Scientist: A phenylalanine sits on a helix in the middle of this site. The target is a BamD-like domain-containing outer membrane lipoprotein from unclassified Elusimicrobiota: MKKLIVLVLIFGGLWSYASRRFNFSDILAYAKKHQSSSWAPKVVYSVGLVYYQRAEYAKSQEAFTQLLTDYPTGQYTPKALLRLSEVAEETRDFEAARTALSRFFEEYPDHPDIQLAQKRYELVRNH

The starting binder is a nanobody, numbered sequentially along its chain: QVQLQESGGGLVQPGGSLRLSCAASGSISDGDIMGWYRQAPGKQREPVAISLDSGHPSYAEPVKGRFTISRDNAQNKVYLQMNSLKPEDTAVYYCWLLQPGSSSPSWGQGTQVTVSS

Computed backbone of the complex, before any changes:
Amino acid sequence: MKKLIVLVLIFGGLWSYASRRFNFSDILAYAKKHQSSSWAPKVVYSVGLVYYQRAEYAKSQEAFTQLLTDYPTGQYTPKALLRLSEVAEETRDFEAARTALSRFFEEYPDHPDIQLAQKRYELVRNH
Amino acid sequence: QVQLQESGGGLVQPGGSLRLSCAASGSISDGDIMGWYRQAPGKQREPVAISLDSGHPSYAEPVKGRFTISRDNAQNKVYLQMNSLKPEDTAVYYCWLLQPGSSSPSWGQGTQVTVSS
């Protein structure tokens, strides 16, 4: 009983330490190295989303910023703008949220998510 | 769905000015997002100026300092004042409107602007 409890705590501790050490930074660096690959923008977007769901907003913002820098246009670019506005709203950086949404309206005026972008803008426009 | 109609285009010499108007068939309010886009022959449509609400204009880099977007909600119009025009500004200019609760944005028919000696 006591040995099993200690092993579970050690394994859980090692897993927590390893997951934080891996914390997707190596994955982001690998995706940047393979920036021209078709899979790379999806991976960067997914990392940003996982960090957001874990409430790690600084790391989420870093991932979405990398995506927007490396892929100024592309399949995931408008989604990343919407997610960046969400991250900025969560940290109460309302100017950053409005800036991301302004770019969405400018660059993607016919995007299927245009109404979602407008609804998010209404939430942040008066701050 | 609100209908949009642009006017004020034409032929102008480099360095000249034009004022585009966009008339909306319905009411315009401060919550509406409005903008101007342009499309040159053989190119994709690109943004020119966006008015998110009455106080927050945004401009594409090539037109900053030369173009000014404004709106008159009482007359259901949006304007684009274009100064110091260059041959690179030659395009069809489109008005764009997004209203809260609409299913899609509205586009105008376009007005031709030609900047040539």
């Amino acid at each position: 009983m006591k040995k099993l409890i200690v092993l579970v705590l050690i394994f859980g501790g090692l897993w927590s330490y390893a997951s934080r050490r891996f914390n997707f930074s190596d994955i982001l660096a690998y995706a940047k190295k393979h920036q021209s690959s078709s899979w790379a923008p999806k991976v960067v977007y997914s990392v940003g989303l996982v960090y957001y769901q874990r409430a790690e907003y600084a790391k989420s913002q870093e991932a979405f910023t990398q995506l927007l820098t490396d892929y100024p246009t592309g399949q995931y670019t408008p989604k990343a703008l919407l997610r960046l506005s969400e991250v900025a709203e969560e940290t109460r950086d309302f100017e950053a949220a409005r800036t991301a949404l302004s770019r969405f309206f400018e660059e993607y005026p016919d995007h299927p998510d245009i109404q979602l972008a407008q609804k998010r803008y209404e939430l942040v426009r008066n701050h | 769905q609100v209908q949009l109609q642009e006017s004020g285009g034409g032929l102008v010499q480099p360095g000249g000015s034009l004022r585009l108007s966009c008339a909306a068939s319905g009411s315009i309010s401060d919550g509406d997002i409005m903008g101007w886009y342009r499309q040159a022959p053989g190119k994709q449509r690109e943004p020119v100026a966006i008015s998110l609400d009455s106080g927050h204009p945004s401009y594409a880099e090539p037109v900053k300092g030369r173009f000014t977007i404004s709106r008159d909600n009482a007359q259901n119009k949006v304007y684009l004042q274009m100064n110091s025009l260059k041959p690179e500004d030659t395009a069809v200019y489109y008005c764009w409107l997004l209203q809260p609760g609409s299913s899609s944005p509205s586009w105008g028919q376009g007005t031709q602007v030609t900047v040539s000696s």

Colleague: That is the target's Phe105, surrounded by the binder's Ile33, Leu52, Trp96 and Leu98. All structures and binding effects here are computed, not measured. Each step mutates the best design so far, the template.

Scientist: What is the binding consequence of Ser102Ala in CDR3?

Colleague: Predicted binding is essentially unaltered, so the template stays. Alanine loses the side-chain hydrogen bond to the target's Gln115 but keeps the backbone one, suggesting the hydroxyl is dispensable.

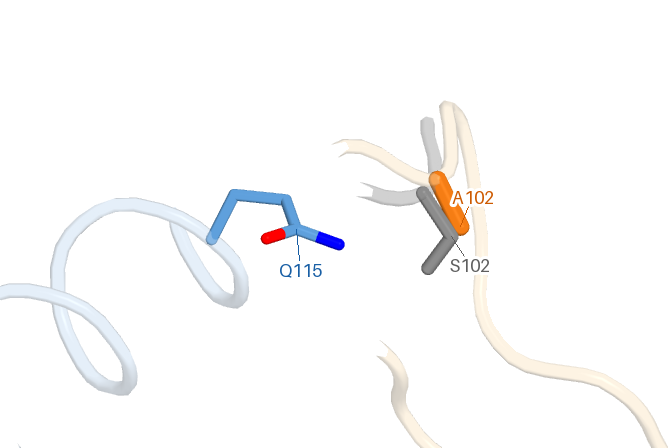
Ser102Ala beside the target's Gln115, with the old side chain gray, the new one orange and target residues blue. These views use one predicted model apiece and draw its polar contacts as dashes; the text counts only contacts that most of the models share.

Scientist: Which way does Ser103Tyr move binding?

Colleague: No real change is predicted, and the template stands. Both side chains only graze the target's Gln115, so the ring apparently finds nothing to grip.

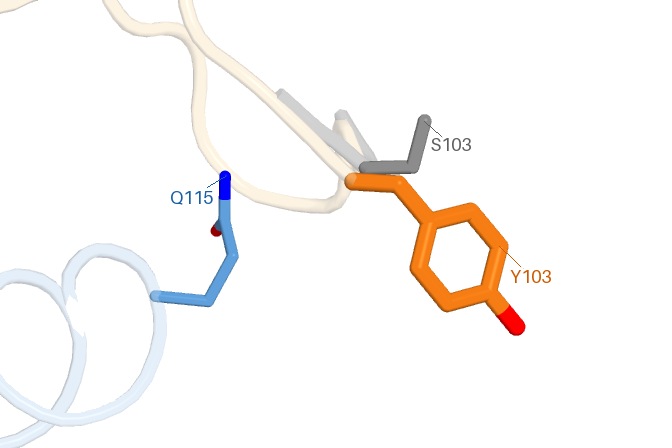
Ser103Tyr near the target's Gln115.

Scientist: Are Asp30Val, Gly31Trp, Leu52Arg and Ser58Gly together favourable?

Colleague: They are computed to be very unfavourable, with no reliable binding arrangement. In the template, CDR2's Leu52 rests against the target's Ser102, Phe105 and Tyr121, where a charge probably fits poorly. Glycine also cannot reproduce Ser58's hydrogen bond to the target's Glu106, but no mutation is isolated.

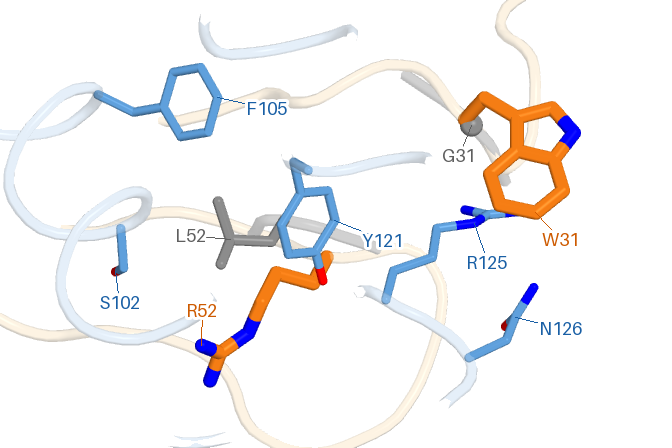
Leu52Arg and Gly31Trp overlaid on the template's pose, with the target's Ser102, Phe105, Tyr121 and Arg125.

Scientist: Would Gly31Ser, Gly101His and Pro105Met be a step backward?

Colleague: Yes, predicted binding worsens greatly. The original residues only skim the site, yet the variant docks differently, with Met105 against the target's Phe24, Val50 and Tyr51. The lost glycines and proline may have shaped the loops.

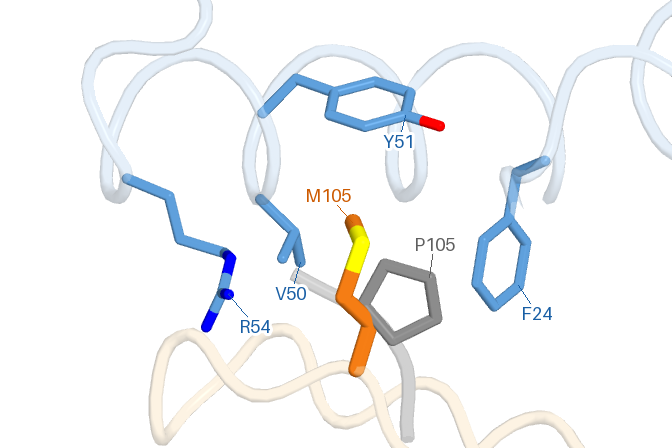
Pro105Met with the old binder overlaid on the new pose, by the target's Phe24, Val50, Tyr51 and Arg54.

Scientist: With Ser58Tyr, Leu98Ser, Pro100Gln and Gly101Thr, is the binder less sticky?

Colleague: Much less, in the prediction, and its placement is uncertain. CDR3's Leu98 normally nestles among the target's Phe105, Ile114 and Gln118, with Pro100 also against Gln118. Polar replacements plausibly weaken that packing, though the other mutations may contribute.

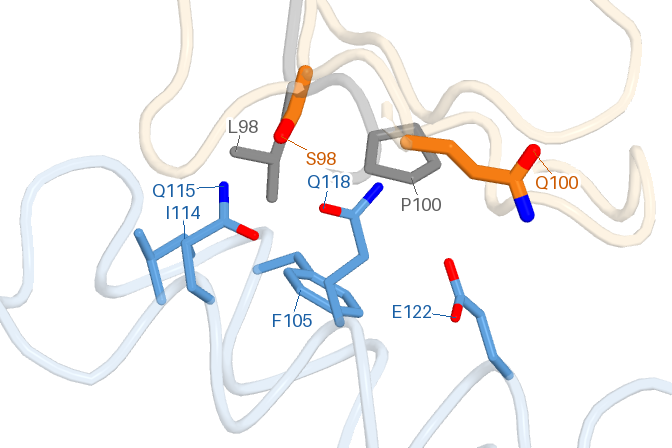
Leu98Ser and Pro100Gln overlaid on the template's pose, with the target's Phe105, Ile114, Gln115, Gln118 and Glu122.

Scientist: What does Ser103Gly do to binding?

Colleague: Predicted binding is enhanced, and this becomes the template. Glycine brushes the target's Gln115 just as serine does, so contacts don't explain the gain. Perhaps it allows a more comfortable backbone turn.

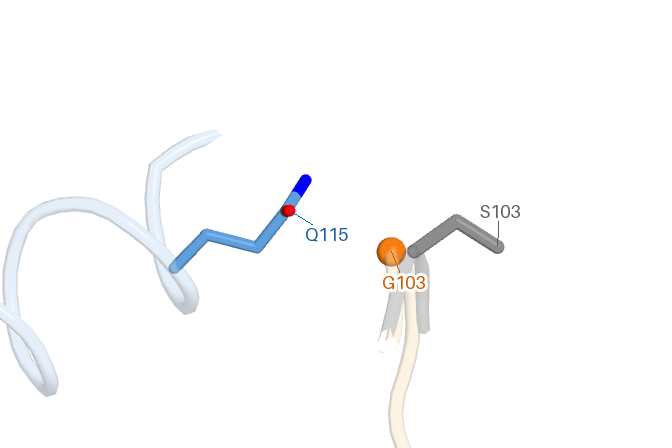
Ser103Gly near the target's Gln115.

Scientist: In which direction do Ser58Asp, Ser102Gln and Gly103Lys take it?

Colleague: Steeply downward, as modelled. Position 58 trades its hydrogen bond to the target's Glu106 for one to the target's Ser102, and brings a negative charge close to that glutamate. Repulsion is a likely contributor, although the helpful glycine goes too, and the binder's Trp96 loses contact with the target's Ile114.

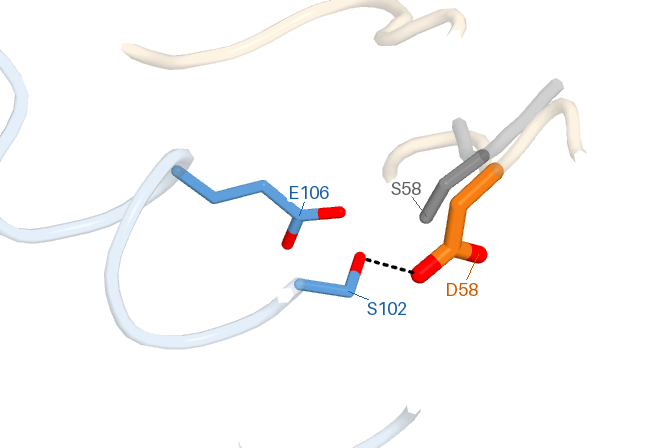
Ser58Asp with the target's Ser102 and Glu106.

Scientist: Is Asp53Met in CDR2 favourable or unfavourable?

Colleague: Strongly unfavourable for predicted binding. Aspartate hydrogen-bonds to the target's Tyr121, whereas methionine merely lies against the target's Arg125. This lone mutation suggests that the polar bond matters, and perhaps also the negative charge, which forms a salt bridge with Arg125 in the starting design.

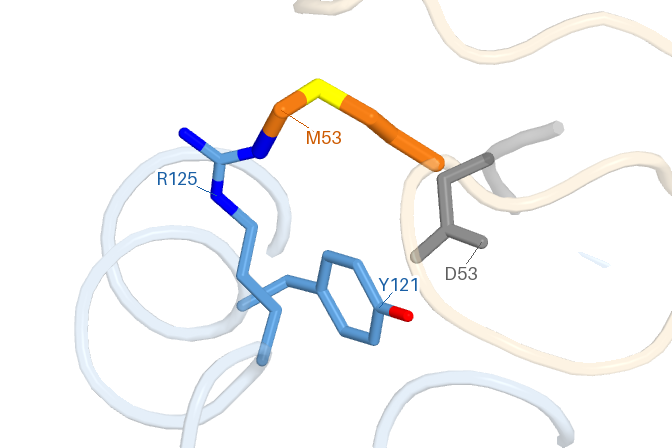
Asp53Met with the target's Tyr121 and Arg125.

Scientist: Would Leu98Trp, Gly103Leu and Pro105Ala set the binder back?

Colleague: Yes, computed binding worsens. The binder docks differently, with Trp98 on a patch including the target's Phe24, Ile27 and Val50, and Leu103 on Val50 and Gln53. Tryptophan may be too large for leucine's place beside the target's Phe105, though it isn't tested alone.

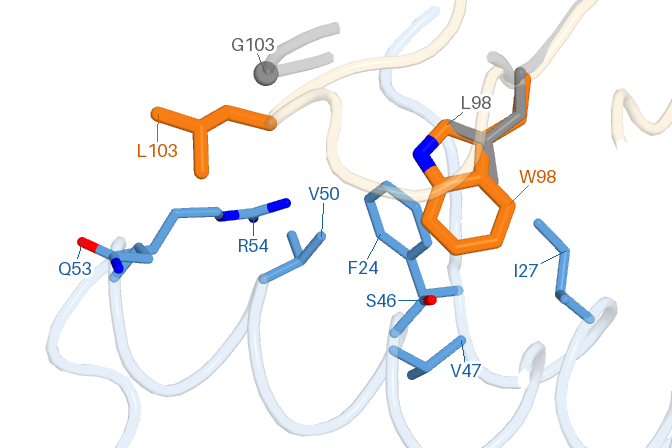
Leu98Trp and Gly103Leu with the old binder overlaid on the new pose, by the target's Phe24, Ile27, Val50 and Gln53.

Scientist: Do Asp30Ser, Asp32Arg, Ile50Val and Asp53Glu make it less sticky?

Colleague: Yes, far less by prediction. Val50 touches more of the target, adding Ser102 and Phe105 to Glu106, and Glu53 makes a backbone hydrogen bond with the target's Tyr121. But the binder's Ile33 loses its packing on the target's Gln118, and Leu98 its hydrogen bond there. The new contacts apparently don't compensate.

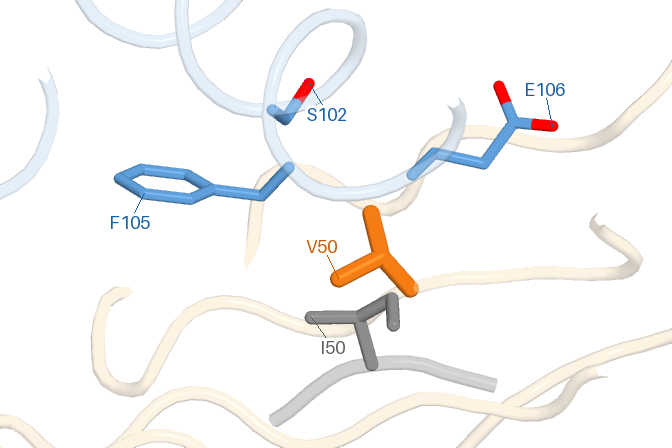
Ile50Val with the target's Ser102, Phe105 and Glu106.

Scientist: What follows from Gly31Trp, Met34Val and His56Arg?

Colleague: Enhanced predicted binding, so all three enter the template. In CDR1, Trp31 lies against the target's Glu122 and Arg125, which glycine hardly reaches, and a broad ring suits such long side chains. Arg56 gains packing on the target's Arg98 despite their like charges, while Val34 makes no lasting contact. The credit can't be divided, but tryptophan's success here suggests it wasn't the main problem alongside Leu52Arg.

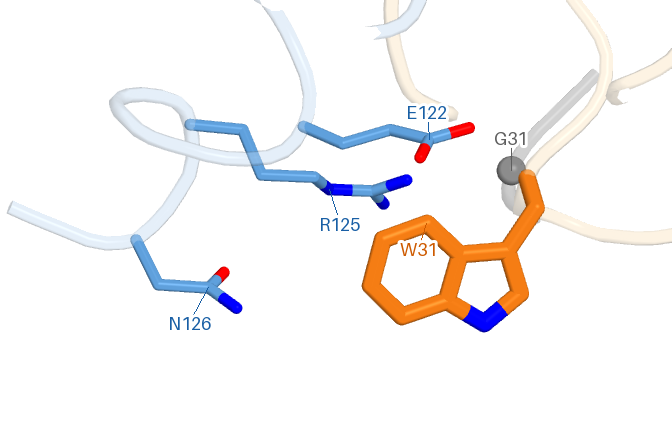
Gly31Trp with the target's Glu122, Arg125 and Asn126.

Scientist: Where does binding go with Asp30Arg, Trp31Glu, Asp32Thr and Leu98Ile?

Colleague: Sharply down in the prediction, with no trustworthy pose. The ring is gone, and the new charges could repel the target's Arg125 and Glu122. Isoleucine branches earlier than leucine and may also fit poorly beside the target's Phe105.

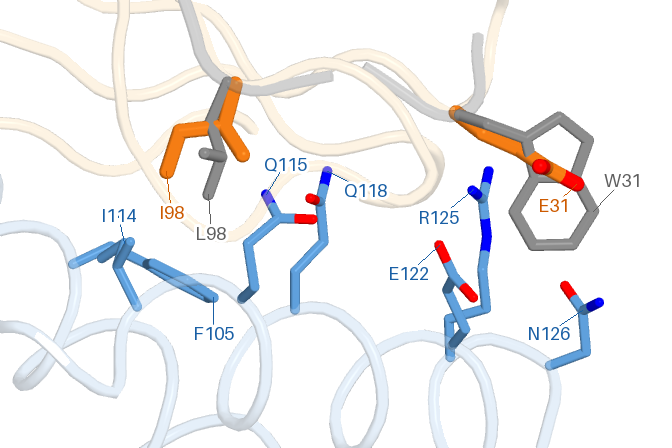
Leu98Ile and Trp31Glu overlaid on the template's pose, with the target's Phe105, Ile114, Gln118, Glu122 and Arg125.

Scientist: Is Trp31Tyr with Asp53Glu and Leu98Ala favourable?

Colleague: Very unfavourable, as computed, and the binder has no clear placement. Tyrosine keeps a ring and glutamate a charge, but alanine probably leaves a gap between the target's Phe105 and Ile114. The longer acid might also miss the target's Tyr121.

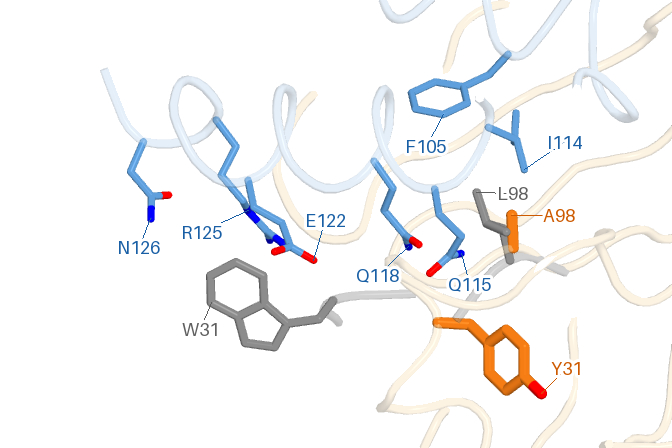
Leu98Ala and Trp31Tyr overlaid on the template's pose, with the target's Phe105, Ile114, Gln118, Glu122 and Arg125.

Scientist: Would Gly55Glu, Pro57Thr, Ser58Thr and Ser102Val be a step backward?

Colleague: No, a predicted step forward, and all four join the template. Thr58 keeps the hydrogen bond to the target's Glu106, and Val102 keeps the backbone bond to the target's Gln115. Glu55 and Thr57 make no steady contact, but the binder's Asp53 now also packs against the target's Tyr121. CDR2 may settle better, though no single mutation can claim that.

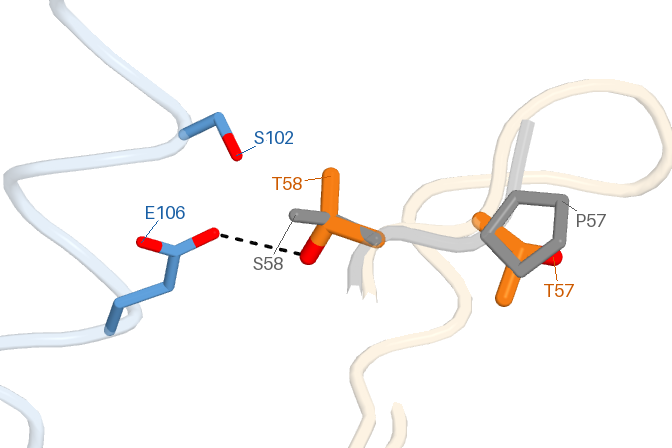
Ser58Thr and Pro57Thr with the target's Ser102 and Glu106.

Scientist: With Leu52Ala, Arg56Leu, Gly101Asp and Gly103Glu, does it become less sticky?

Colleague: Yes, the prediction is far weaker and gives no dependable pose. Alanine presumably can't fill Leu52's space by the target's Phe105 and Tyr121. The template's Arg56 now hydrogen-bonds to the backbone of the target's Arg125, which a leucine side chain cannot do, and both CDR3 glycines near the target's Gln115 are lost.

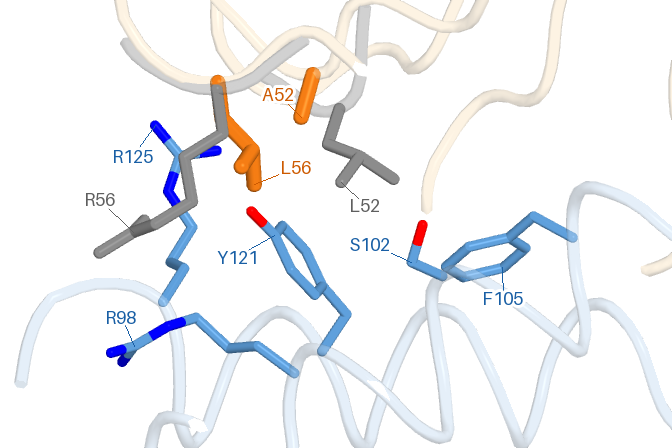
Arg56Leu and Leu52Ala overlaid on the template's pose, with the target's Arg98, Phe105, Tyr121 and Arg125.

Scientist: What is the effect of Leu52Phe, Asp53Ser and Pro105Leu?

Colleague: Greatly reduced predicted binding, with the docking unresolved. Phenylalanine is hydrophobic but may crowd the target's Phe105 and Tyr121, and serine may be too short to replace aspartate's bond to that tyrosine. The binder's Pro105 has little contact, but could support its loop.

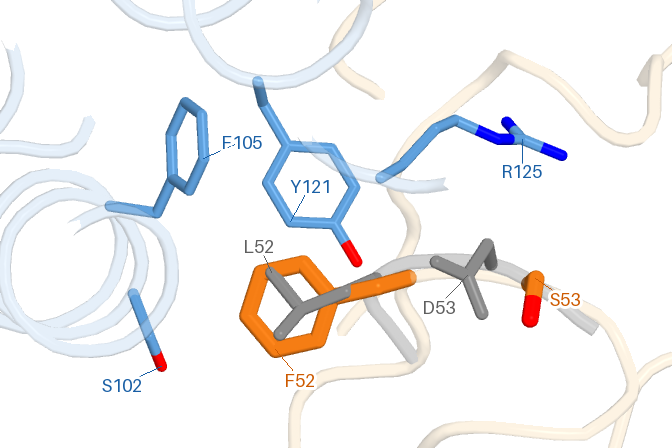
Leu52Phe and Asp53Ser overlaid on the template's pose, with the target's Ser102, Phe105, Tyr121 and Arg125.

Scientist: Which direction for Leu52Asp, Asp53Thr and Arg56Val?

Colleague: Far downward as modelled, without a credible pose. Aspartate at 52 would put a charge against the target's Phe105, while the other mutations remove the side chains that reach the target's Tyr121 and Arg98. Any of these could contribute.

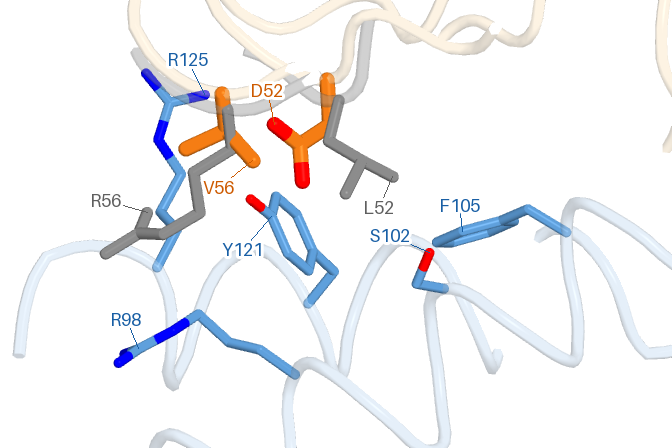
Arg56Val and Leu52Asp overlaid on the template's pose, with the target's Arg98, Phe105, Tyr121 and Arg125.

Scientist: Which design is best overall?

Colleague: The template carrying Gly31Trp, Met34Val, Gly55Glu, His56Arg, Pro57Thr, Ser58Thr, Ser102Val and Ser103Gly. It has a confidently modelled interface and is predicted to bind far better than the start: QVQLQESGGGLVQPGGSLRLSCAASGSISDWDIVGWYRQAPGKQREPVAISLDSERTTYAEPVKGRFTISRDNAQNKVYLQMNSLKPEDTAVYYCWLLQPGVGSPSWGQGTQVTVSS

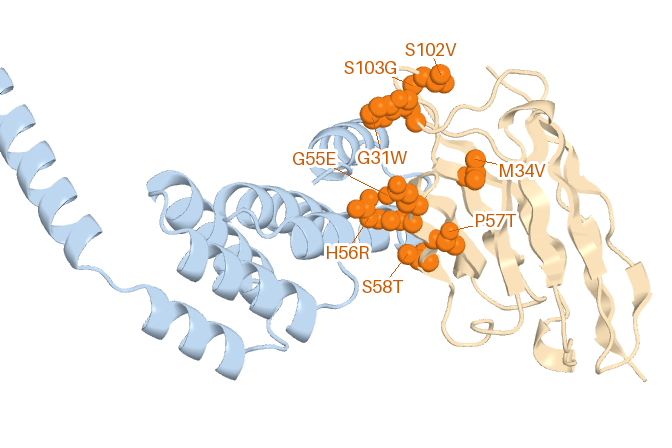
The final complex, with the target pale blue, the binder pale orange and side chains differing from the start as orange spheres.

Scientist: So what does this target want from a binder?

Colleague: The predictions favour hydrophobic packing around the target's Phe105 from the binder's Ile33, Ile50, Leu52, Trp96 and Leu98. Every variant replacing either leucine fares worse, though always with other mutations present. The binder's framework residues Tyr37 and Trp107 cover the target's Pro109, with Trp107 and Arg45 bonding to the target's Asp110.

Around that core, they favour aspartate at 53 for the target's Tyr121, a small hydroxyl side chain at 58 for the target's Glu106, and glycine at 103. Tryptophan at 31 and arginine at 56 arrive together in an improvement, reaching the target's Glu122, Arg125 and Arg98. Position 102 tolerates alanine or valine, its backbone still bonding to the target's Gln115. The predictions argue against charging or resizing the two leucines, removing Asp53, or placing an acid beside the target's Glu106.